Substitutions in a minibinder against a PadR domain

The target is the transcription regulator PadR N-terminal domain-containing protein.

Target sequence: MSENYKKEIVQRITKNLLDIQLLNLIQAQPSIWGYRIKKKVEADFNIKLRHGALYPMLNSLEQRGFIAGKKQKESGRARKGYIVTKEGKKYLQSYNAILREQLKTSENQ

Starting minibinder, the first baseline: SSSAEILAAIERLRRRTERRIRESGEGEEAFRAVLRIVRRLLRRGNPVFAYAFLASFYKIVFGNGSSDAAAAFDFDDDD

This is the structural model for those sequences.
């Protein structure tokens, strides 16, 4: 399989799981800002992530009430830091519960 | 323990996936790339998410997958 197919498959998995990965990253590092989130996702998945893929998802999570952002000044630069809200934590908990249930079912095979 | 169960499930899925790749003759490079990511996620102490990542690979390659989710993202490789 060519390098292009490898990249395509990893990108498809990343797209499917990006919302959960963003919630995990923000929960682990409260007040993390968008550039650092981008770099962590790229490092974790060995991919290149455009602004057009990351920031719309961050905005969507914020609109859905799963994260909250505030602009703050750090070293003279304006940056938007994020936290996971109570609803975002509930969503993560529900996701993890569904996966654990699937693991129980797979153990019967 | 819950952690031991998840790690066992990951190993079972890894063996099943490896077997199916060997039988199909395709996907070995992608599988190795995915396994590097899975190992990284395990080192970070997130085995449930590591399982989800490997399970998603299996579904995309061998499952009755839909491409609907791919249209929601703008991944670009023109640089």
């Amino acid at each position: 399989m060519s390098e292009n197919y490898k990249k395509e498959i990893v990108q498809r998995i990343t797209k499917n799981l990006l919302d959960i990965q963003l919630l995990n990253l923000i929960q682990a590092q409260p007040s993390i800002w968008g550039y650092r989130i981008k770099k962590k996702v790229e490092a974790d998945f060995n991919i290149k992530l455009r602004h057009g893929a990351l920031y719309p998802m961050l905005n969507s999570l914020e609109q859905r009430g799963f994260i909250a952002g505030k602009k703050q000044k750090e070293s003279g630069r304006a940056r938007k830091g994020y936290i996971v809200t109570k609803e975002g934590k509930k969503y993560l908990q529900s996701y993890n519960a569904i996966l654990r249930e699937q693991l129980k079912t797979s153990e019967n095979q | 323990s819950s952690s031991a169960e998840i790690l066992a499930a990951i190993e079972r899925l890894r063996r099943r996936t490896e077997r199916r790749i060997r039988e199909s003759g395709e996907g070995e490079e992608a599988f190795r790339a995915v396994l590097r990511i899975v190992r990284r996620l395990l080192r970070r102490g997130n085995p449930v998410f590591a399982y989800a990542f490997l399970a998603s690979f299996y579904k995309i390659v061998f499952g009755n997958g839909s491409s609907d989710a791919a249209a929601a993202f703008d991944f670009d490789d023109d640089d």

All structures and outcomes here are computed predictions, and none has been checked by experiment.

Q: In which direction, if any, does V34→A move predicted binding?

A: Downward. V34, on binder helix 2, only grazes target V10 and I13, and alanine makes no lasting contact. Binder R44 settles against target D44, but binder R40 loses its hydrogen bond to that residue's backbone. The valine may help fill a hydrophobic gap.

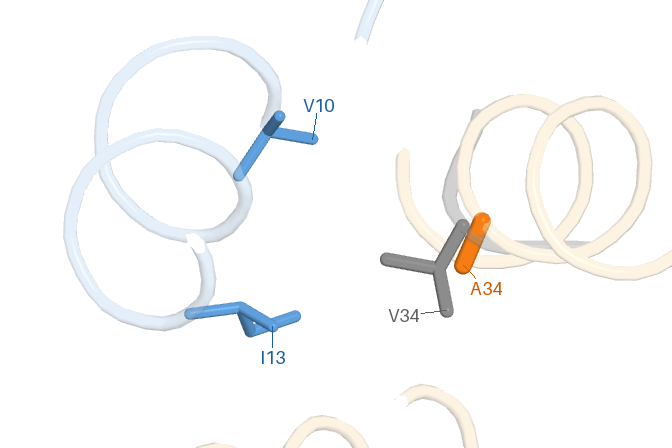
V34→A beside target V10 and I13, with the old side chain gray, the new one orange and target residues blue. In every panel, a dashed line is a polar contact in that particular model; the discussion ignores those that don't recur across predictions.

Q: Is Y51→F predicted to harm or help the complex?

A: To harm it. Y51, on binder helix 3, rests against target L103, and the mutant cannot be placed reliably on the target. Only a hydroxyl is removed, so that group seems to matter, though the contacts do not show why.

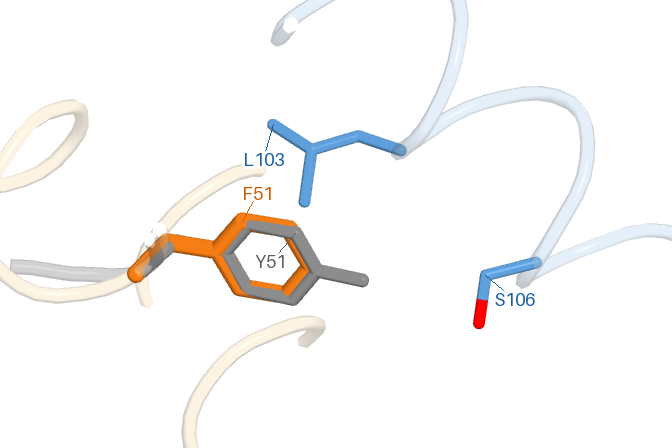
Y51→F with target L103 and S106.

Q: How does A30→N + Y51→H stack up against the baseline on predicted binding?

A: Far behind it. Binder A30, on helix 2, sits against target K6 and I9, and binder Y51 against target L103. The mutant's placement is uncertain. Asparagine may crowd a tight spot, and histidine may suit leucine poorly, but their effects cannot be separated.

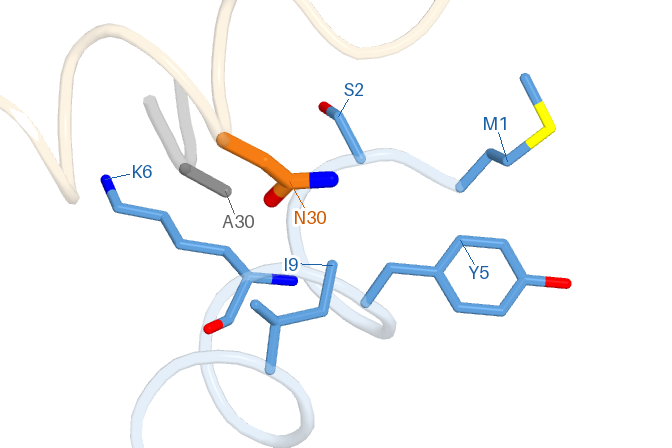
A30→N with target M1, S2, Y5, K6 and I9.

Q: Does E5→R + R44→S improve predicted recognition of the target?

A: No, it worsens. On binder helix 1, E5 lies near the like-charged target E107, while on helix 2, R44 forms a salt bridge with target D44. Neither replacement holds a contact, although binder E26 now meets target M1. Losing the bridge may outweigh any relief from repulsion.

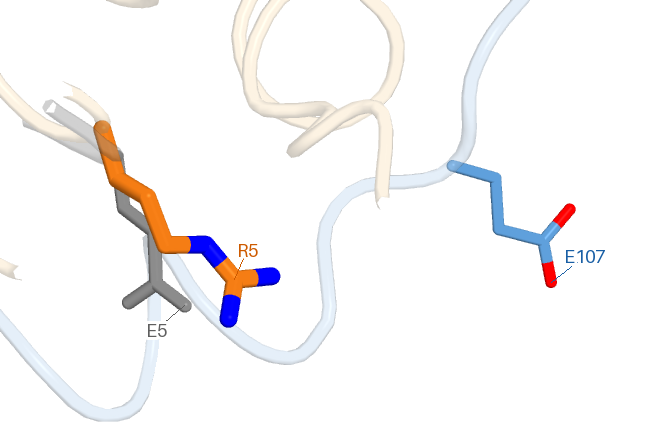
E5→R with target E107.

Q: Which way, if at all, does predicted binding shift with L41→A?

A: Sharply downward, with no dependable bound arrangement. L41, on binder helix 2, has no stable target contact here, so the contacts do not explain the loss. It may brace the binder's own helices.

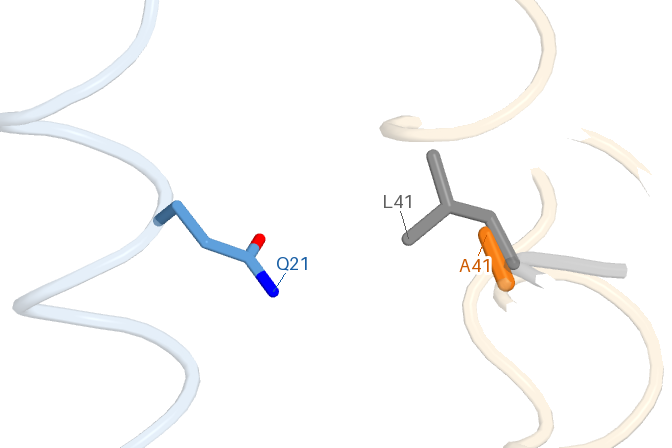
L41→A with target Q21.

Q: Is R44→M harmful or helpful to the modelled complex?

A: Very harmful. Methionine is long but uncharged, so it cannot replace binder R44's salt bridge to target D44, and the docking becomes uncertain. Like the serine mutant, this suggests that the positive charge matters.

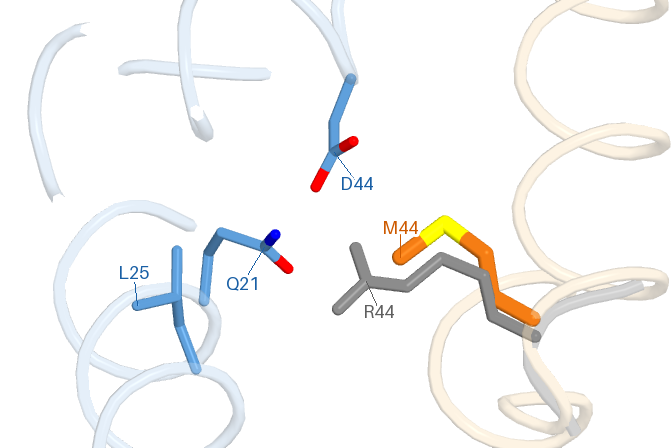
R44→M with target Q21, L25 and D44.

Q: Where does Y51→F + D76→V stand against the baseline on predicted binding?

A: Behind it. Binder Y51 leans on target L103, and D76, in the binder's tail, brushes target R50. The mutant has no trustworthy placement. Y51→F already fares worse alone, so the valine's share is unclear.

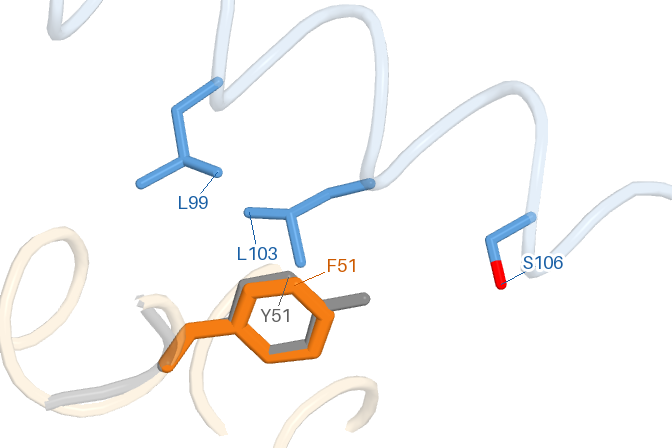
Y51→F with target L99, L103 and S106.

Q: Is D76→Y expected to confer better recognition of the target?

A: No, worse. The tyrosine loses the aspartate's faint contact with target R50 and finds no steady partner, although binder I60 gains target I9. An acid may suit the arginine's surroundings better.

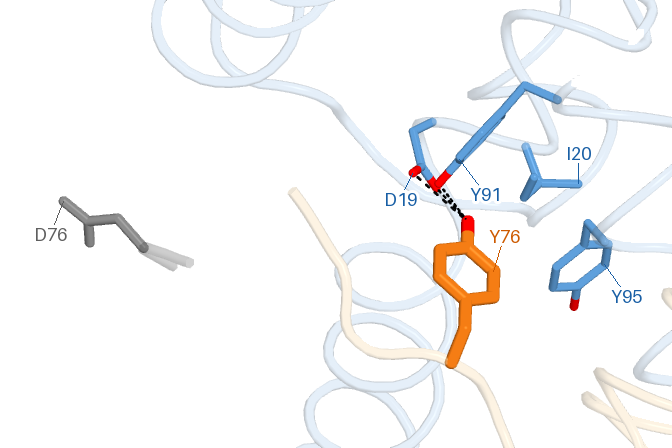
D76→Y, with the old binder overlaid on the new pose and target D19, I20, Y91 and Y95 drawn.

Q: For E5→R + V48→L, what is the direction of any change in predicted binding?

A: Strongly upward, and this mutant becomes the baseline. Binder R5 turns a like-charge encounter with target E107 into a salt bridge. On binder helix 3, the longer L48 keeps valine's contacts with target N96 and L99 and also reaches R100. Both plausibly contribute, but neither is tested alone, and R5 forms no such bridge in the earlier mutant with R44→S.

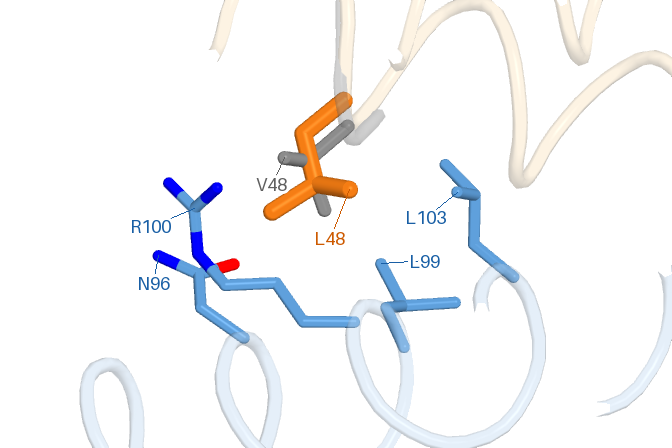
V48→L with target N96, L99, R100 and L103.

Q: Does N46→Q harm or help the predicted complex?

A: It helps, and joins R5 and L48 in the baseline. In the binder loop before helix 3, N46 only skims target Q21 and N24. Glutamine hydrogen-bonds to Q21, probably because its extra carbon brings the amide within reach. Binder L41 also gains contact with target D44.

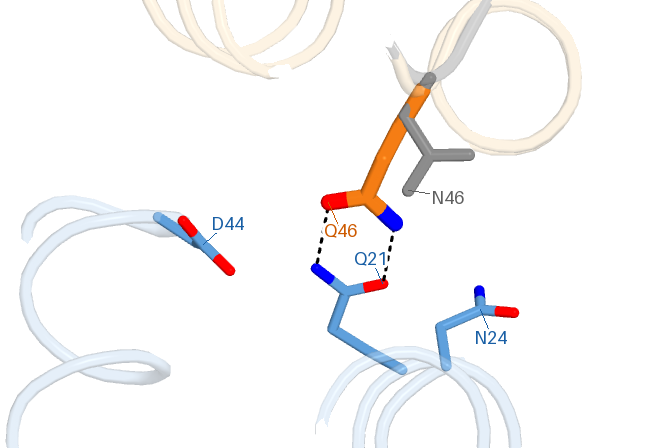
N46→Q with target Q21, N24 and D44.

Q: How does S67→D compare with the baseline on predicted binding?

A: Roughly level, so it is not kept. S67, in the binder's tail, hardly meets target R12. Aspartate could in principle pair with that arginine, but forms no persistent contact.

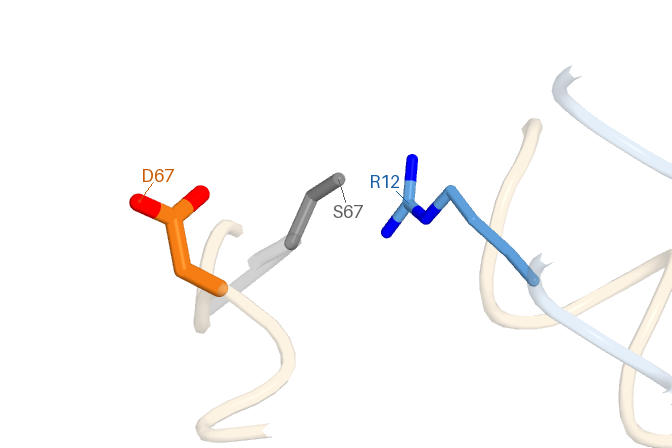
S67→D with target R12.

Q: Does I37→Y improve modelled recognition of the target?

A: No, it worsens greatly. Either side chain at this position on binder helix 2 touches target F45. With tyrosine, however, binder I6 loses target L103, binder L41 loses target D44, and binder R40 loses its hydrogen bond to the backbone of target A43. The bulkier ring may wedge the surfaces apart.

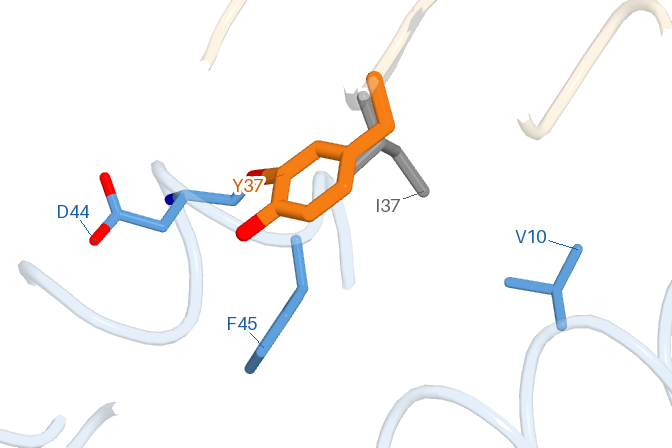
I37→Y with target V10, D44 and F45.

Q: In which direction, if any, does F57→P + F73→I take predicted binding?

A: Steeply downward. On binder helix 3, F57 covers target I9 and I13, whereas proline retains only I13. In the tail, F73 lies against target K15, L18 and A53, and isoleucine holds none of them. The binder shifts, with its A30 and A33 leaving target K6, and new contacts, including a hydrogen bond from binder Y51 to target S106, do not compensate. Helix distortion by proline and the loss of either ring could each contribute.

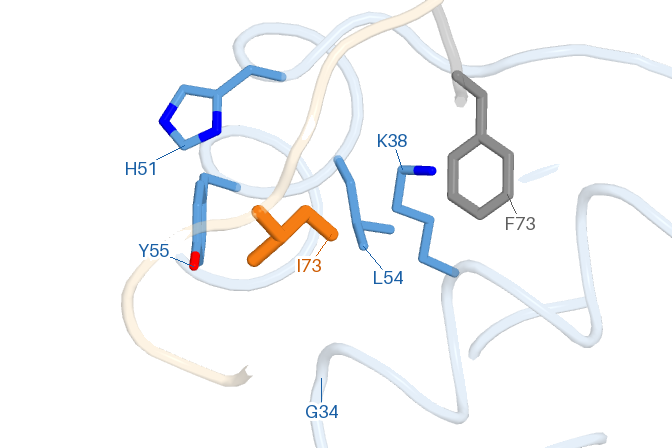
F73→I, with the old binder overlaid on the new pose and target G34, K38, H51, L54 and Y55 drawn.

Q: Is F49→L + D78→L predicted to be harmful or helpful?

A: Harmful. F49, on binder helix 3, nestles among target L17, I20, Q21 and F45, and leucine loses I20. In the tail, D78's slight contact with target K7 disappears. Binder L41 also trades target D44 for F45, and binder A30 loses target I9. Leucine may underfill the F49 site, but the substitutions are not separated.

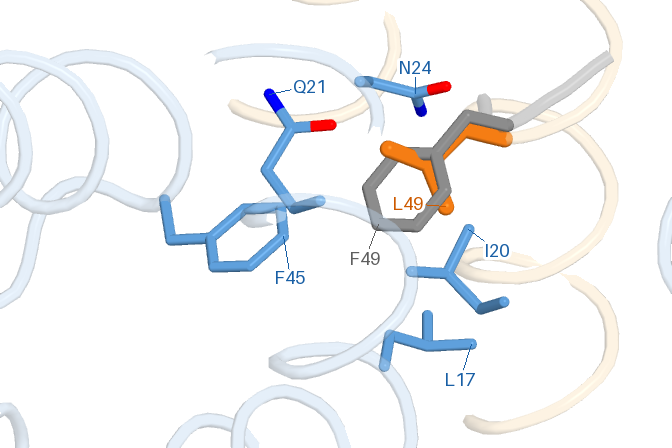
F49→L with target L17, I20, Q21, N24 and F45.

Q: How does D76→E stack up against the baseline on expected binding?

A: About even, and the baseline stays. Binder D76 now touches target R50 and shares a backbone hydrogen bond with target K48. Glutamate keeps only R50, while binder R40 gains a hydrogen bond to the backbone of target D44. Retaining the charge may be why it is tolerated where tyrosine is not.

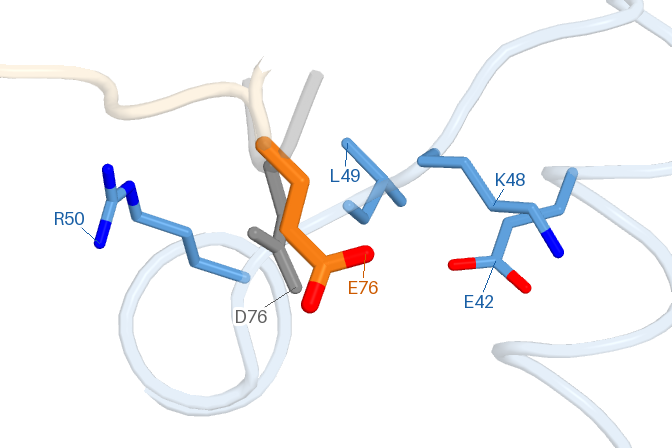
D76→E with target E42, K48, L49 and R50.

Q: Does I60→F confer improved recognition in the predictions?

A: No, recognition is essentially unaffected, and isoleucine stays. On binder helix 3, I60 contacts target R12 and I13. Phenylalanine keeps R12 and swaps I13 for I9, apparently an even hydrophobic trade.

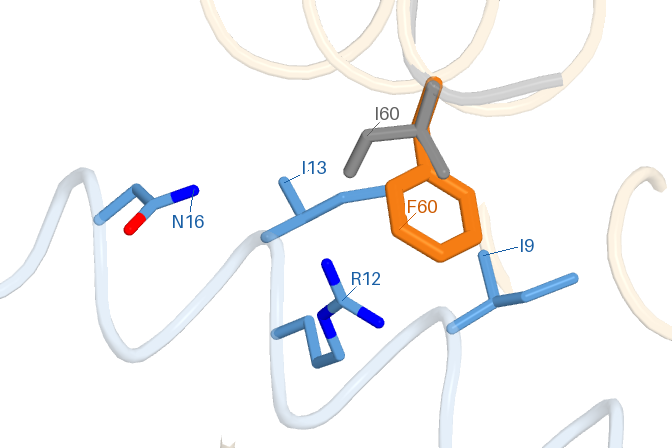
I60→F with target I9, R12, I13 and N16.

The best design carries E5→R + N46→Q + V48→L. It is predicted to bind far better than the start, and its interface is modelled with confidence.

Final sequence: SSSARILAAIERLRRRTERRIRESGEGEEAFRAVLRIVRRLLRRGQPLFAYAFLASFYKIVFGNGSSDAAAAFDFDDDD

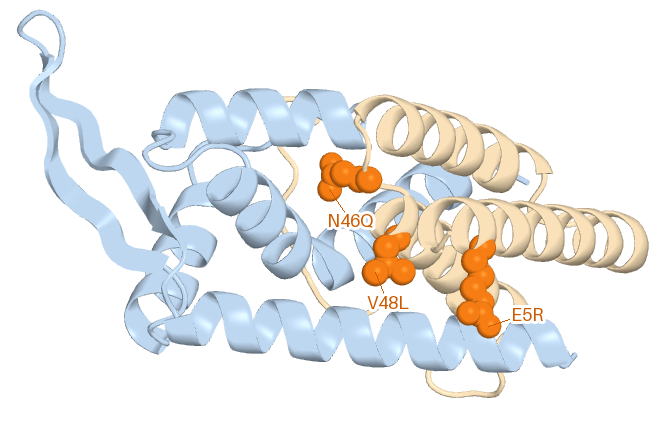
The final complex, with the target pale blue, the binder pale orange and side chains that differ from the start as orange spheres.

The predictions favor a hydrophobic binder face with polar partners around it. Binder F49, F53, F57 and I60 cover the surface formed by target I9, I13, L17, I20 and F45, while binder L48, Y51 and A52 meet target L99 and L103. In the tail, F73 and F75 add aromatic contacts, and acidic residues pair with target K7 and R50. Around the edges, the favored binder residues are arginine at 44 for target D44, glutamine at 46 for target Q21 and, together with L48, arginine at 5 for target E107.

The predictions argue against shrinking binder V34 or L41, putting tyrosine at 37 or 76, replacing Y51 and removing the charge at 44. Asparagine at 30, proline at 57 and smaller side chains at 49 and 73 also look risky, though each appears only with another substitution. Binder positions 60 and 67 tolerate the changes tried, without predicted gain.